Fitting a nanobody to a helix end on phosphoribosyl-AMP cyclohydrolase

The end of a helix poses a mixed chemical problem: its exposed backbone carbonyls need hydrogen bonds if they are buried, while the side chains around them need close packing. This site on a Bacillota phosphoribosyl-AMP cyclohydrolase presented that problem, with charged, nonpolar and very small residues side by side. All structures and outcomes here were computed, with each substitution judged from a predicted interface, and nothing was measured.

Target: MKPDFEKGDGLLTTVVTDADTKDVLMVAWMNAESYQRTLASGQTWFWSRSRQELWHKGATSGNLQDVVSMTLDCDQDTLLVAVHPHGPACHTGHTSCFFNPVELEQGA

Starting nanobody (VHH): QLQLVESGGGLVQAGGSMRLSCAASGTLKIILMGWHRQAPGKQRELVAKIGKFITEYDDSVKGRFTISRDNTKNTVYLQMNSLKVEDTAVYYCAAATEYNFGENYWGQGTQVTVSS

Predicted complex (target, then binder):
Amino acid sequence: MKPDFEKGDGLLTTVVTDADTKDVLMVAWMNAESYQRTLASGQTWFWSRSRQELWHKGATSGNLQDVVSMTLDCDQDTLLVAVHPHGPACHTGHTSCFFNPVELEQGA
Amino acid sequence: QLQLVESGGGLVQAGGSMRLSCAASGTLKIILMGWHRQAPGKQRELVAKIGKFITEYDDSVKGRFTISRDNTKNTVYLQMNSLKVEDTAVYYCAAATEYNFGENYWGQGTQVTVSS
Repeated sequence: MKPDFEKGDGLLTTVVTDADTKDVLMVAWMNAESYQRTLASGQTWFWSRSRQELWHKGATSGNLQDVVSMTLDCDQDTLLVAVHPHGPACHTGHTSCFFNPVELEQGA
Repeated sequence: QLQLVESGGGLVQAGGSMRLSCAASGTLKIILMGWHRQAPGKQRELVAKIGKFITEYDDSVKGRFTISRDNTKNTVYLQMNSLKVEDTAVYYCAAATEYNFGENYWGQGTQVTVSS
């Protein structure tokens, strides 16, 4: 089964989880080339839309992400990647990029 | 710098088997290895490729050829069974590193000739 890159204008939304904790670590994008490099190397590669370049997650920082499993969603336009992270997924130093709570206010 | 050395080619009768080997040497980290072939008058075409979580074959060789690798020796193998005359070609080892964007390193090629 292969990703549907056409639905995303050449991009595949990618959700990265910790294979052990199941926590969502980050969300990024892949193009066809970074998807191939991820499969070939066994480590996450992304496409940086802001930099317009391939991005080997953790290549400079050492915070690599070793792929454990990859799963496409029902429409094949979103990829779930379970990883063993070597360090924080977020550039801020947090394990996960999802550390800013939104308050859920209850009505009376 | 990466150097690829193929071995194992030669002459074989149709229906026979042959095993190709390709050893890589150098300091570059290889993420993908494979085999391409070029028959007389044809363009070079992918036969098979292998990486950590990817193994792909051209449809014409599925079920007959098996690619494998030995990561401890940076060596890739192509086991070719049930060979046909149309498999006759020069077979080239190919490797990609994380740094050779869009290009492969290539071996010298080894001739495989399948006689009827």

Numbering is sequential along each chain, with no antibody scheme. The target site comprised a helical stretch from Glu33 to Ser41, the loop residue Gly42, and Trp45, His56 and Val67 on strands. Every substitution was made in the binder, on the current lead (the best design up to that point).

Let's talk about Ile54→Asn with Glu98→Leu. Ile54, in CDR2, rested on target Leu39 and Ala40. Glu98, in CDR3, lay against target Trp45 and hydrogen-bonded to His56 and, through its backbone, Arg37. The pair was predicted to hurt binding and was dropped. No reliable pose emerged. Making a nonpolar contact polar and stripping out a carboxylate could each have been costly.

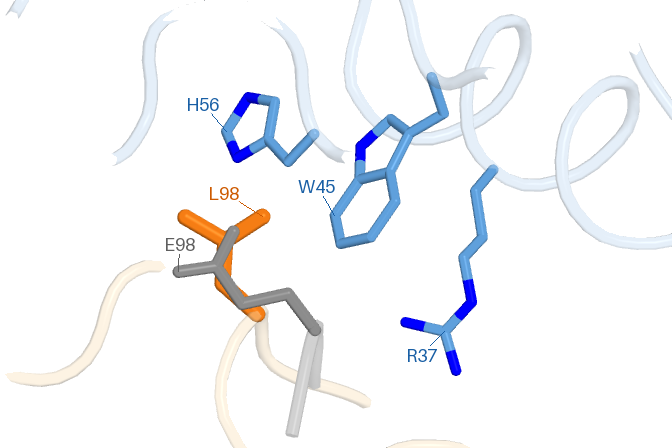
Glu98→Leu near target Arg37, Trp45 and His56, with the old side chain gray, the new one orange and target residues blue. Each close-up shows one of several predicted models, with close polar atoms joined by dashes; the description keeps to bonds found in a majority of the models.

Phe53→Leu changed a CDR2 residue that touched target Leu39, Gly42 and Val67 and shared a backbone hydrogen bond with Leu39. It likely made a tighter binder, by the prediction, and became the current lead. Leucine kept all those contacts, although binder Ile54 lost target Ala40. The contacts alone did not explain the gain; perhaps the smaller side chain fitted the same patch more comfortably.

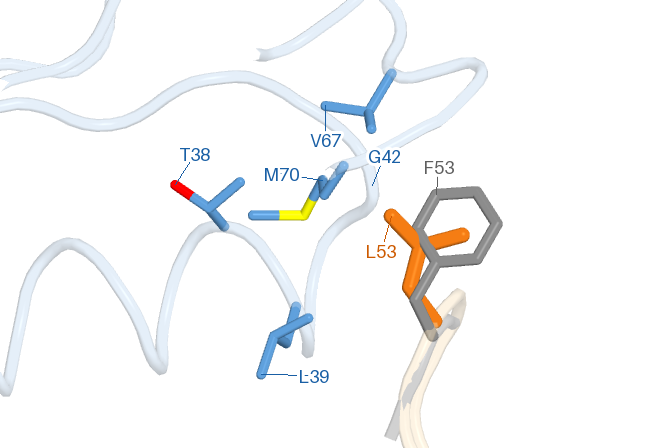
Phe53→Leu near target Leu39, Gly42 and Val67.

Gly51→Asn added a side chain where CDR2 only grazed target Leu39 and Ala40. It would seem that this left predicted affinity far lower, so glycine stayed. The mutant could not be placed with confidence. There may have been no room so near the helix, or the loop may have needed backbone angles that suit glycine.

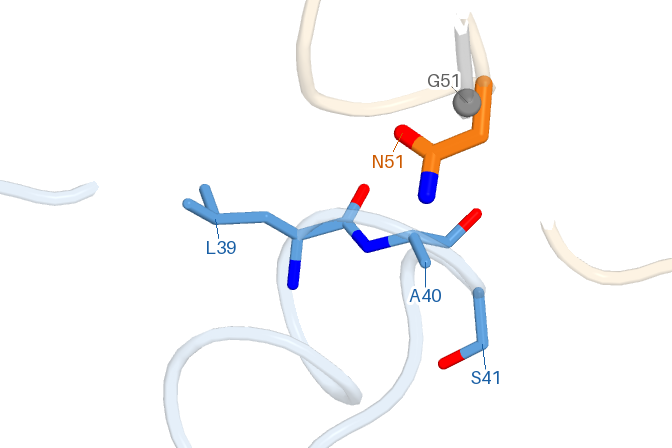
Gly51→Asn laid onto the lead's pose, near target Leu39, Ala40 and Ser41.

Next, take Lys52→Ser with Phe101→Met. Lys52, in CDR2, bonded backbone to backbone with target Ala40 and lay over Ser41 and Gly42, while Phe101, in CDR3, covered target Gln36, Arg37 and Ala40. Computed binding suffered badly, and neither was kept. Ser52 held the bond but lost target Gly42, and Met101 touched only Arg37. Thinner packing probably outweighed a regained hydrogen bond from binder Glu98 to target His56.

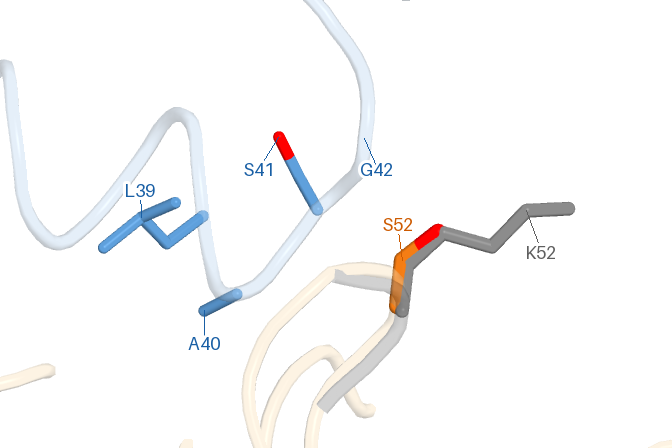
Lys52→Ser near target Ala40, Ser41 and Gly42.

Lys52→Thr with Leu53→Ser replaced the two residues whose backbones bonded to target Ala40 and Leu39. The expected result was a much looser binder, and the lead stood. The mutant had no dependable pose. Shorter polar side chains would plausibly cover target Leu39, Gly42 and Val67 poorly, though the two effects could not be separated.

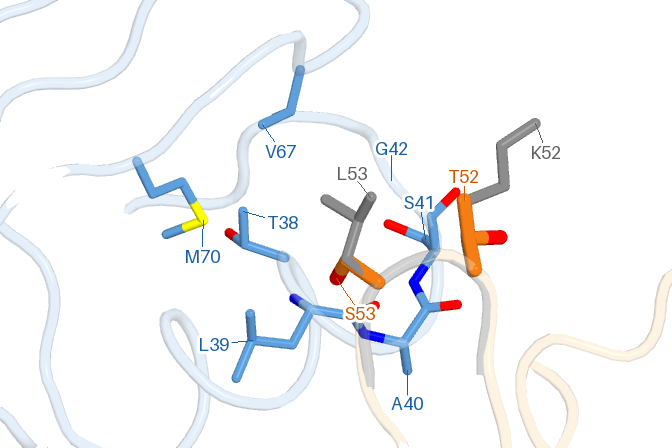
Lys52→Thr and Leu53→Ser laid onto the lead's pose, near target Leu39, Ala40, Gly42 and Val67.

Leu28→Gly in CDR1 and Gly102→Leu in CDR3 changed two residues with no consistent target contact. Modelled affinity came out higher, and both entered the current lead. Gly28 still made no lasting contact, whereas Leu102 reached target Glu33, presumably along the carbon stem of its side chain. That extension was an attractive explanation, but an effect of Gly28 on loop shape remained possible.

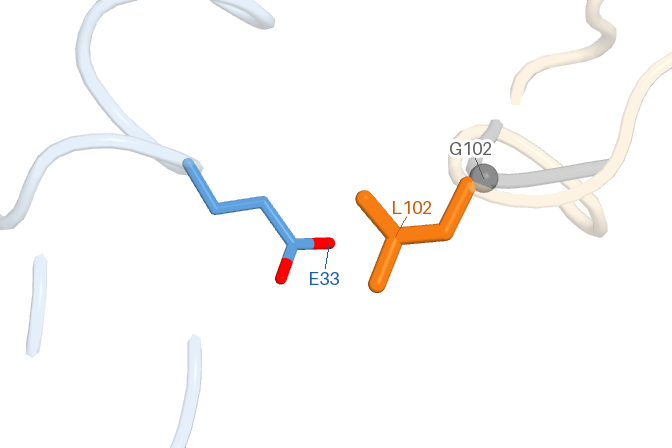
Gly102→Leu near target Glu33.

Consider Ile31→Asn with Lys52→Met. Ile31, in CDR1, sat against target Ala40 and Ser41, and Lys52 spanned target Ala40 to Gly42. The pair greatly hurt predicted binding and was discarded. The pose shifted, with Asn31 touching only Ala40, while Met52 kept lysine's contacts and added packing on Ala40. Losing either the nonpolar bulk at 31 or the charge at 52 might have unsettled the fit.

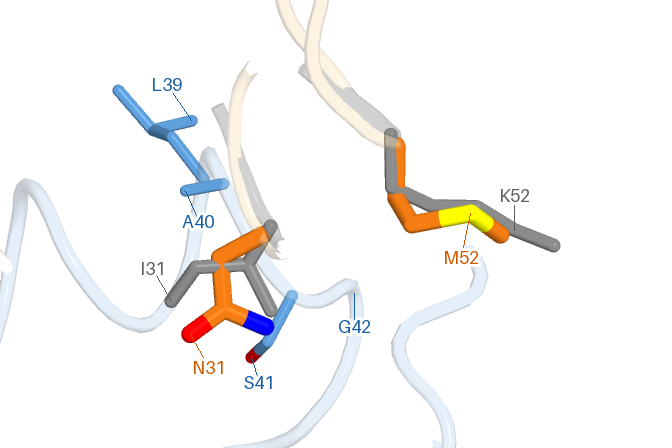
Ile31→Asn and Lys52→Met near target Ala40, Ser41 and Gly42.

Lys49→Thr altered a CDR2 residue that just brushed target Gln36. It made for a looser binder in the prediction, so lysine was retained. Threonine had no persistent contact with the target. Such a faint contact explained little, but lysine's reach, its charge or its support of neighboring loops may have mattered.

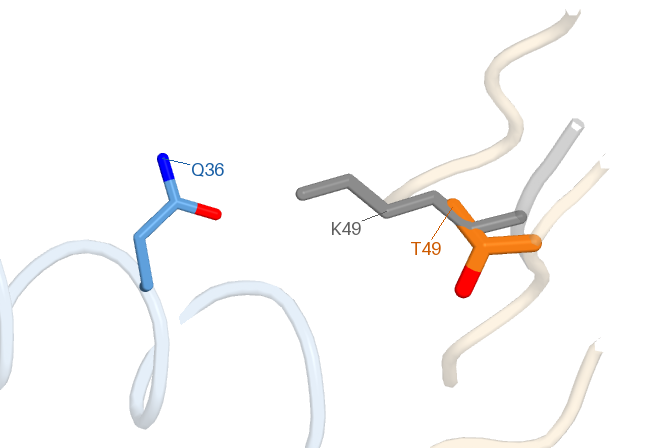
Lys49→Thr near target Gln36.

Ile31→Tyr came with Phe101→Tyr. Ile31 touched target Ala40 and Ser41, and Phe101 by now lay along target Glu33, Gln36, Arg37 and Ala40. It would seem that the pair left computed affinity much lower, and it was set aside. No trustworthy pose was found. A ring at 31 could have crowded the helix, or the hydroxyl at 101 could have been buried without a partner.

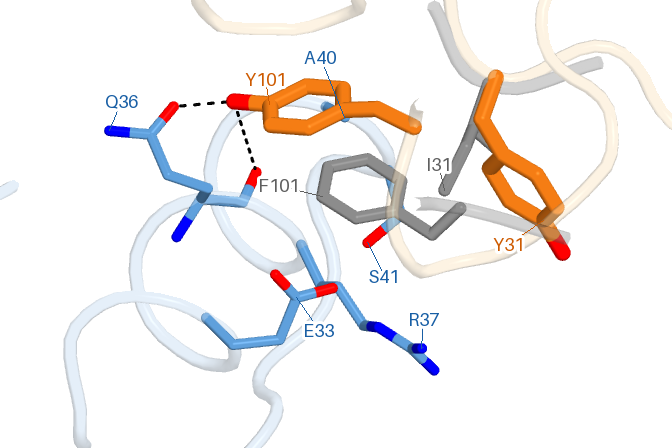
Ile31→Tyr and Phe101→Tyr near target Glu33, Gln36, Arg37, Ala40 and Ser41.

Let's talk about Glu98→Asp with Tyr99→Glu, both in CDR3. Glu98 engaged target Arg37, Trp45 and His56, while Tyr99 only skimmed Arg37. The change hurt modelled binding and was not carried forward. Neither new residue held a steady contact. Aspartate keeps the charge but is one carbon shorter, so reach may have been the issue, though the adjacent new acid could also have displaced the loop.

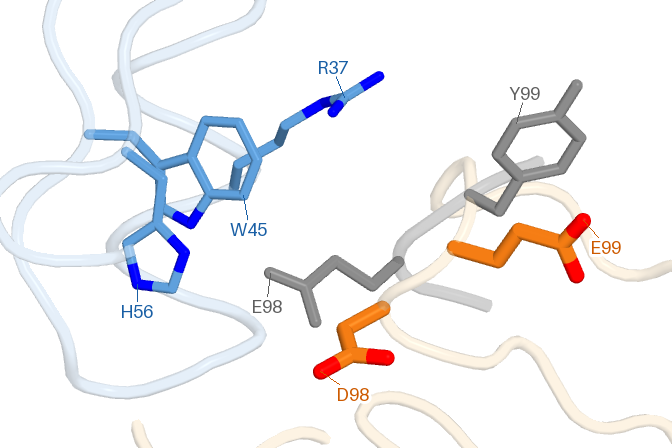
Glu98→Asp and Tyr99→Glu near target Arg37, Trp45 and His56.

Lys49→Trp with Leu102→Asn changed the light touch on target Gln36 and the packing on target Glu33. This was predicted to give a far looser binder, leaving the lead unchanged. The mutant's placement was uncertain. Tryptophan may have been too bulky, and asparagine, although close to leucine in size, offers much less nonpolar surface.

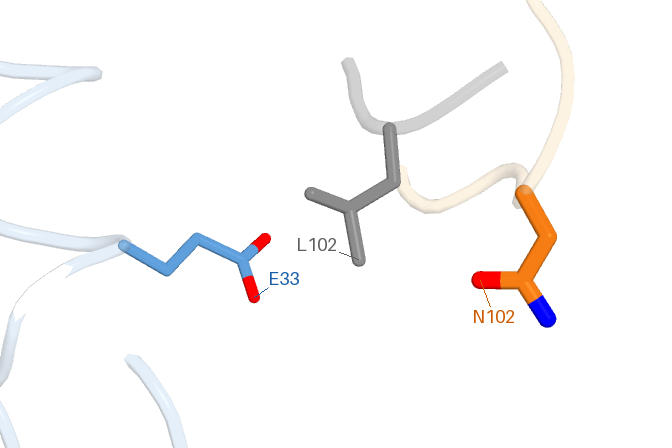
Leu102→Asn laid onto the lead's pose, near target Glu33.

Phe101→Ser removed the ring lying across target Glu33, Gln36, Arg37 and Ala40. Expected affinity ended up lower, so phenylalanine stayed. Serine barely reached Arg37, and a new hydrogen bond from binder Lys49 to target Gln36 did not make up the difference. As a lone substitution, this was good evidence that the ring's broad coverage of the helix mattered.

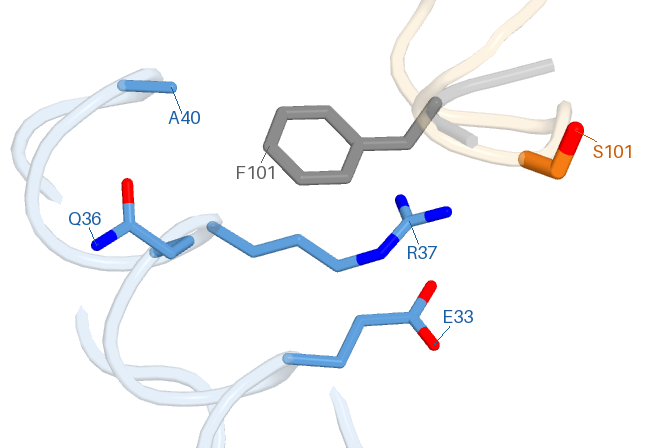
Phe101→Ser near target Glu33, Gln36, Arg37 and Ala40.

Now take Lys52→Asn with Leu53→Phe. Lys52 engaged target Ala40, Ser41 and Gly42, and Leu53 engaged target Leu39, Gly42 and Val67. Predicted binding fell sharply, and the pair was dropped. Yet every contact survived, and Asn52 even added a hydrogen bond to the backbone of target Ser41. The contacts offered no explanation, although undoing the earlier gain at 53 probably contributed.

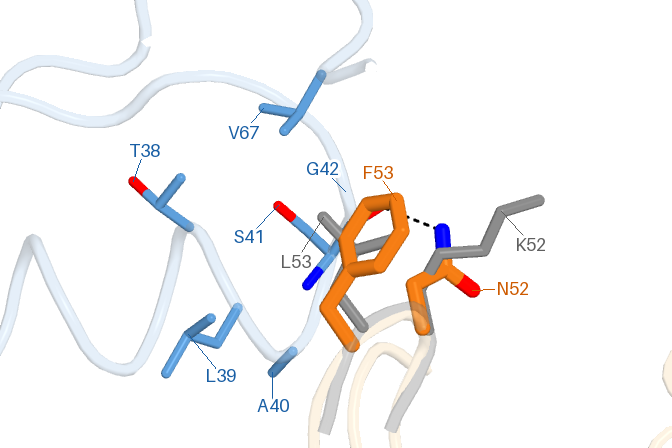
Lys52→Asn and Leu53→Phe near target Leu39, Ser41, Gly42 and Val67.

Gly51→Ser came with Ile54→Leu. Gly51 lightly touched target Leu39 and Ala40, and Ile54 leaned on Leu39. The mutant was computed to be a much looser binder and was not kept. Its pose was unresolved. As with asparagine, a side chain at 51 may have been unwelcome, but the altered branching at 54 could not be excluded.

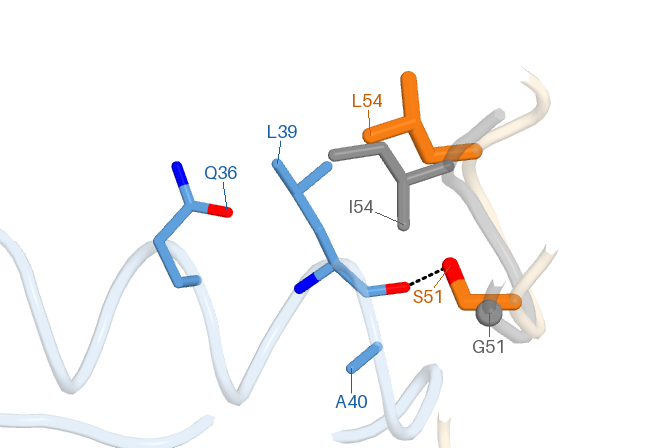
Gly51→Ser and Ile54→Leu near target Gln36, Leu39 and Ala40.

Lys52→Tyr with Ile54→Thr replaced the lysine spanning target Ala40 to Gly42 and the isoleucine on target Leu39. It would seem that this left modelled affinity lower, and the lead held. Both new residues retained the old contacts, so the cause was unclear. The lost positive charge and threonine's smaller nonpolar surface were both candidates.

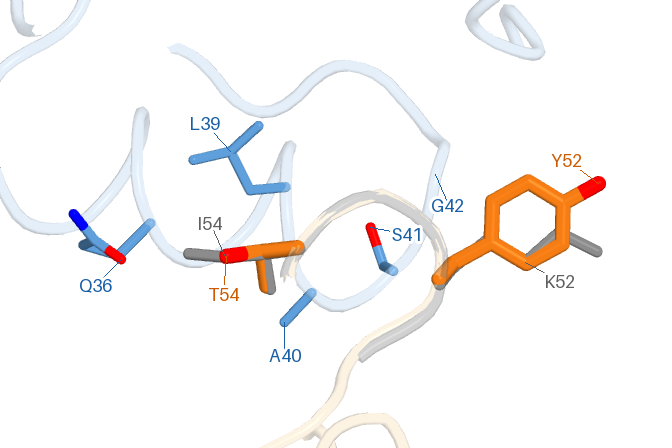
Lys52→Tyr and Ile54→Thr near target Leu39, Ala40, Ser41 and Gly42.

Let's talk about Ile31→Leu with Glu56→Ile. Ile31 touched target Ala40 and Ser41, while binder Glu56, in CDR2, had no regular target contact. The pair helped predicted binding and became the current lead. Leu31 kept only Ser41, and Ile56 likewise had no regular contact, so the contacts did not account for the gain. Subtler changes in loop shape or overall charge might have been responsible.

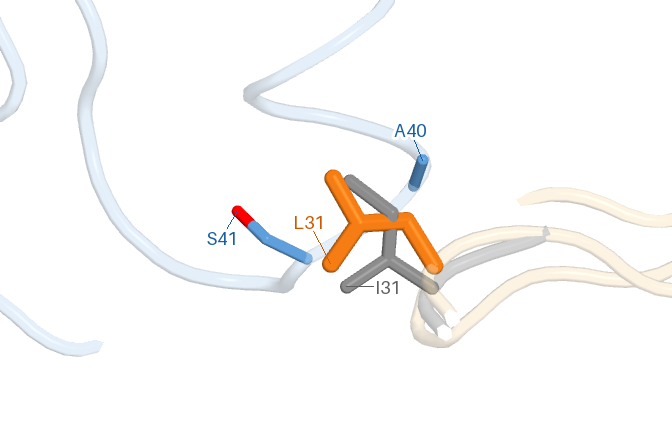
Ile31→Leu near target Ala40 and Ser41.

Leu31→Gln with Gly51→Leu changed the residue on target Ser41 and the glycine grazing target Leu39 and Ala40. The prediction pointed to a far looser binder, and neither was adopted. No convincing pose emerged. That matched the other mutants with a side chain at 51, although the polar residue at 31 may have added to the loss.

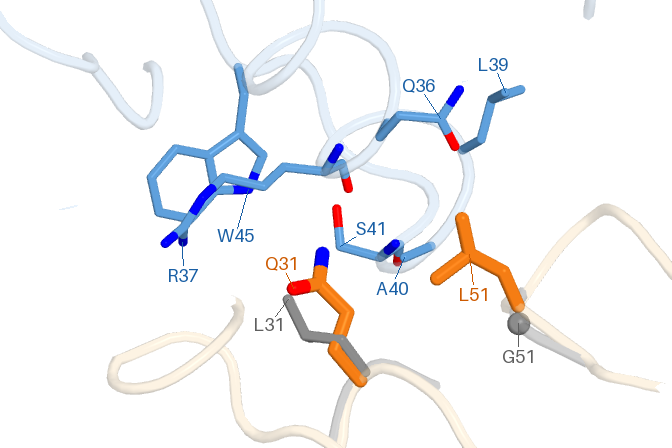
Leu31→Gln and Gly51→Leu laid onto the lead's pose, near target Leu39, Ala40 and Ser41.

Phe101→Ser with Leu102→Ile altered the ring on target Glu33, Gln36, Arg37 and Ala40 and its neighbor on Glu33. Computed affinity came out far lower, and the lead remained. Ser101 only brushed Arg37, and Ile102 lost its hold on Glu33. Serine alone had cost less in the previous lead, which hinted that leucine at 102 made its own contribution.

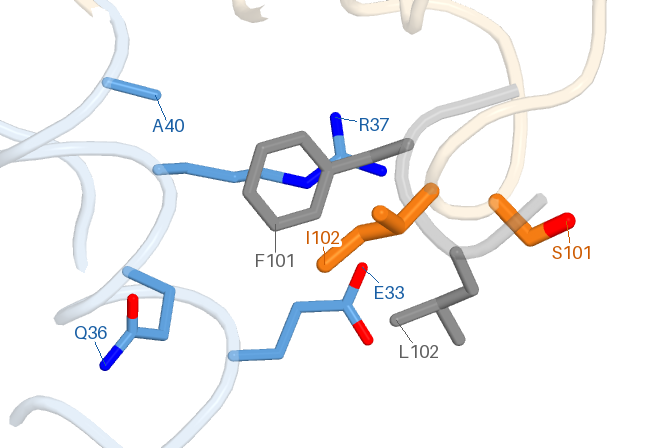
Phe101→Ser and Leu102→Ile near target Glu33, Gln36, Arg37 and Ala40.

Consider Leu32→Pro, at a CDR1 residue resting on target Ala40. It severely hurt predicted binding and was discarded. The complex could not be modelled with confidence. Proline restricts the backbone and lacks an amide hydrogen, so it may have distorted CDR1 as well as removing leucine's packing.

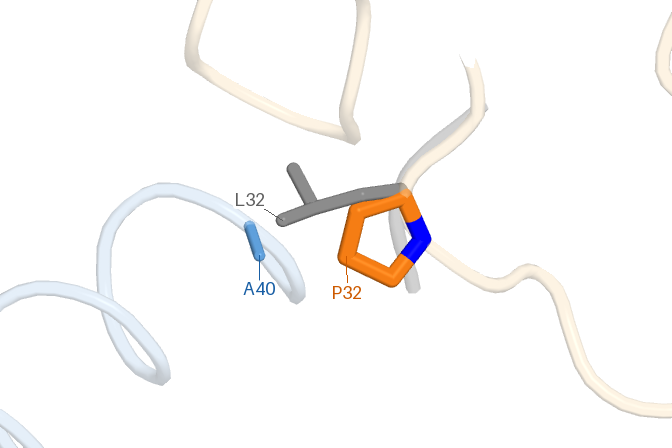
Leu32→Pro laid onto the lead's pose, near target Ala40.

The best design overall carried Leu28→Gly, Ile31→Leu, Phe53→Leu, Glu56→Ile and Gly102→Leu. It ranked far above the start in predicted binding, with a confidently modelled interface.

Final nanobody: QLQLVESGGGLVQAGGSMRLSCAASGTGKILLMGWHRQAPGKQRELVAKIGKLITIYDDSVKGRFTISRDNTKNTVYLQMNSLKVEDTAVYYCAAATEYNFLENYWGQGTQVTVSS

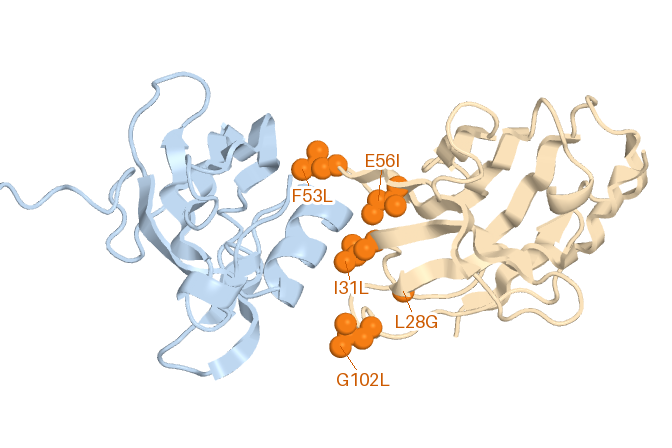
The whole final complex, with the target pale blue, the binder pale orange and side chains that differ from the start as orange spheres.

For this target, the predictions favored a CDR2 that met the helix end backbone to backbone, with binder positions 52 and 53 bonded to target Ala40 and Leu39. Leucine was preferred to phenylalanine at 53, against target Leu39, Gly42 and Val67. Binder Gly51, Lys52 and Ile54 were best left alone, although 52 and 54 were only ever changed alongside other positions. In CDR1, the favored side chains were aliphatic, with leucines at 31 and 32 covering target Ser41 and Ala40.

In CDR3, the predictions favored glutamate at 98 beside target Arg37 and Trp45 (its bond to His56 came and went), phenylalanine at 101 along the helix, and leucine at 102 on target Glu33. They argued against a side chain at binder position 51, proline at 32, replacing Lys49, and trading nonpolar packing residues for small polar ones. An extra hydrogen bond was no guarantee of progress, since several mutants gained one and still ranked lower.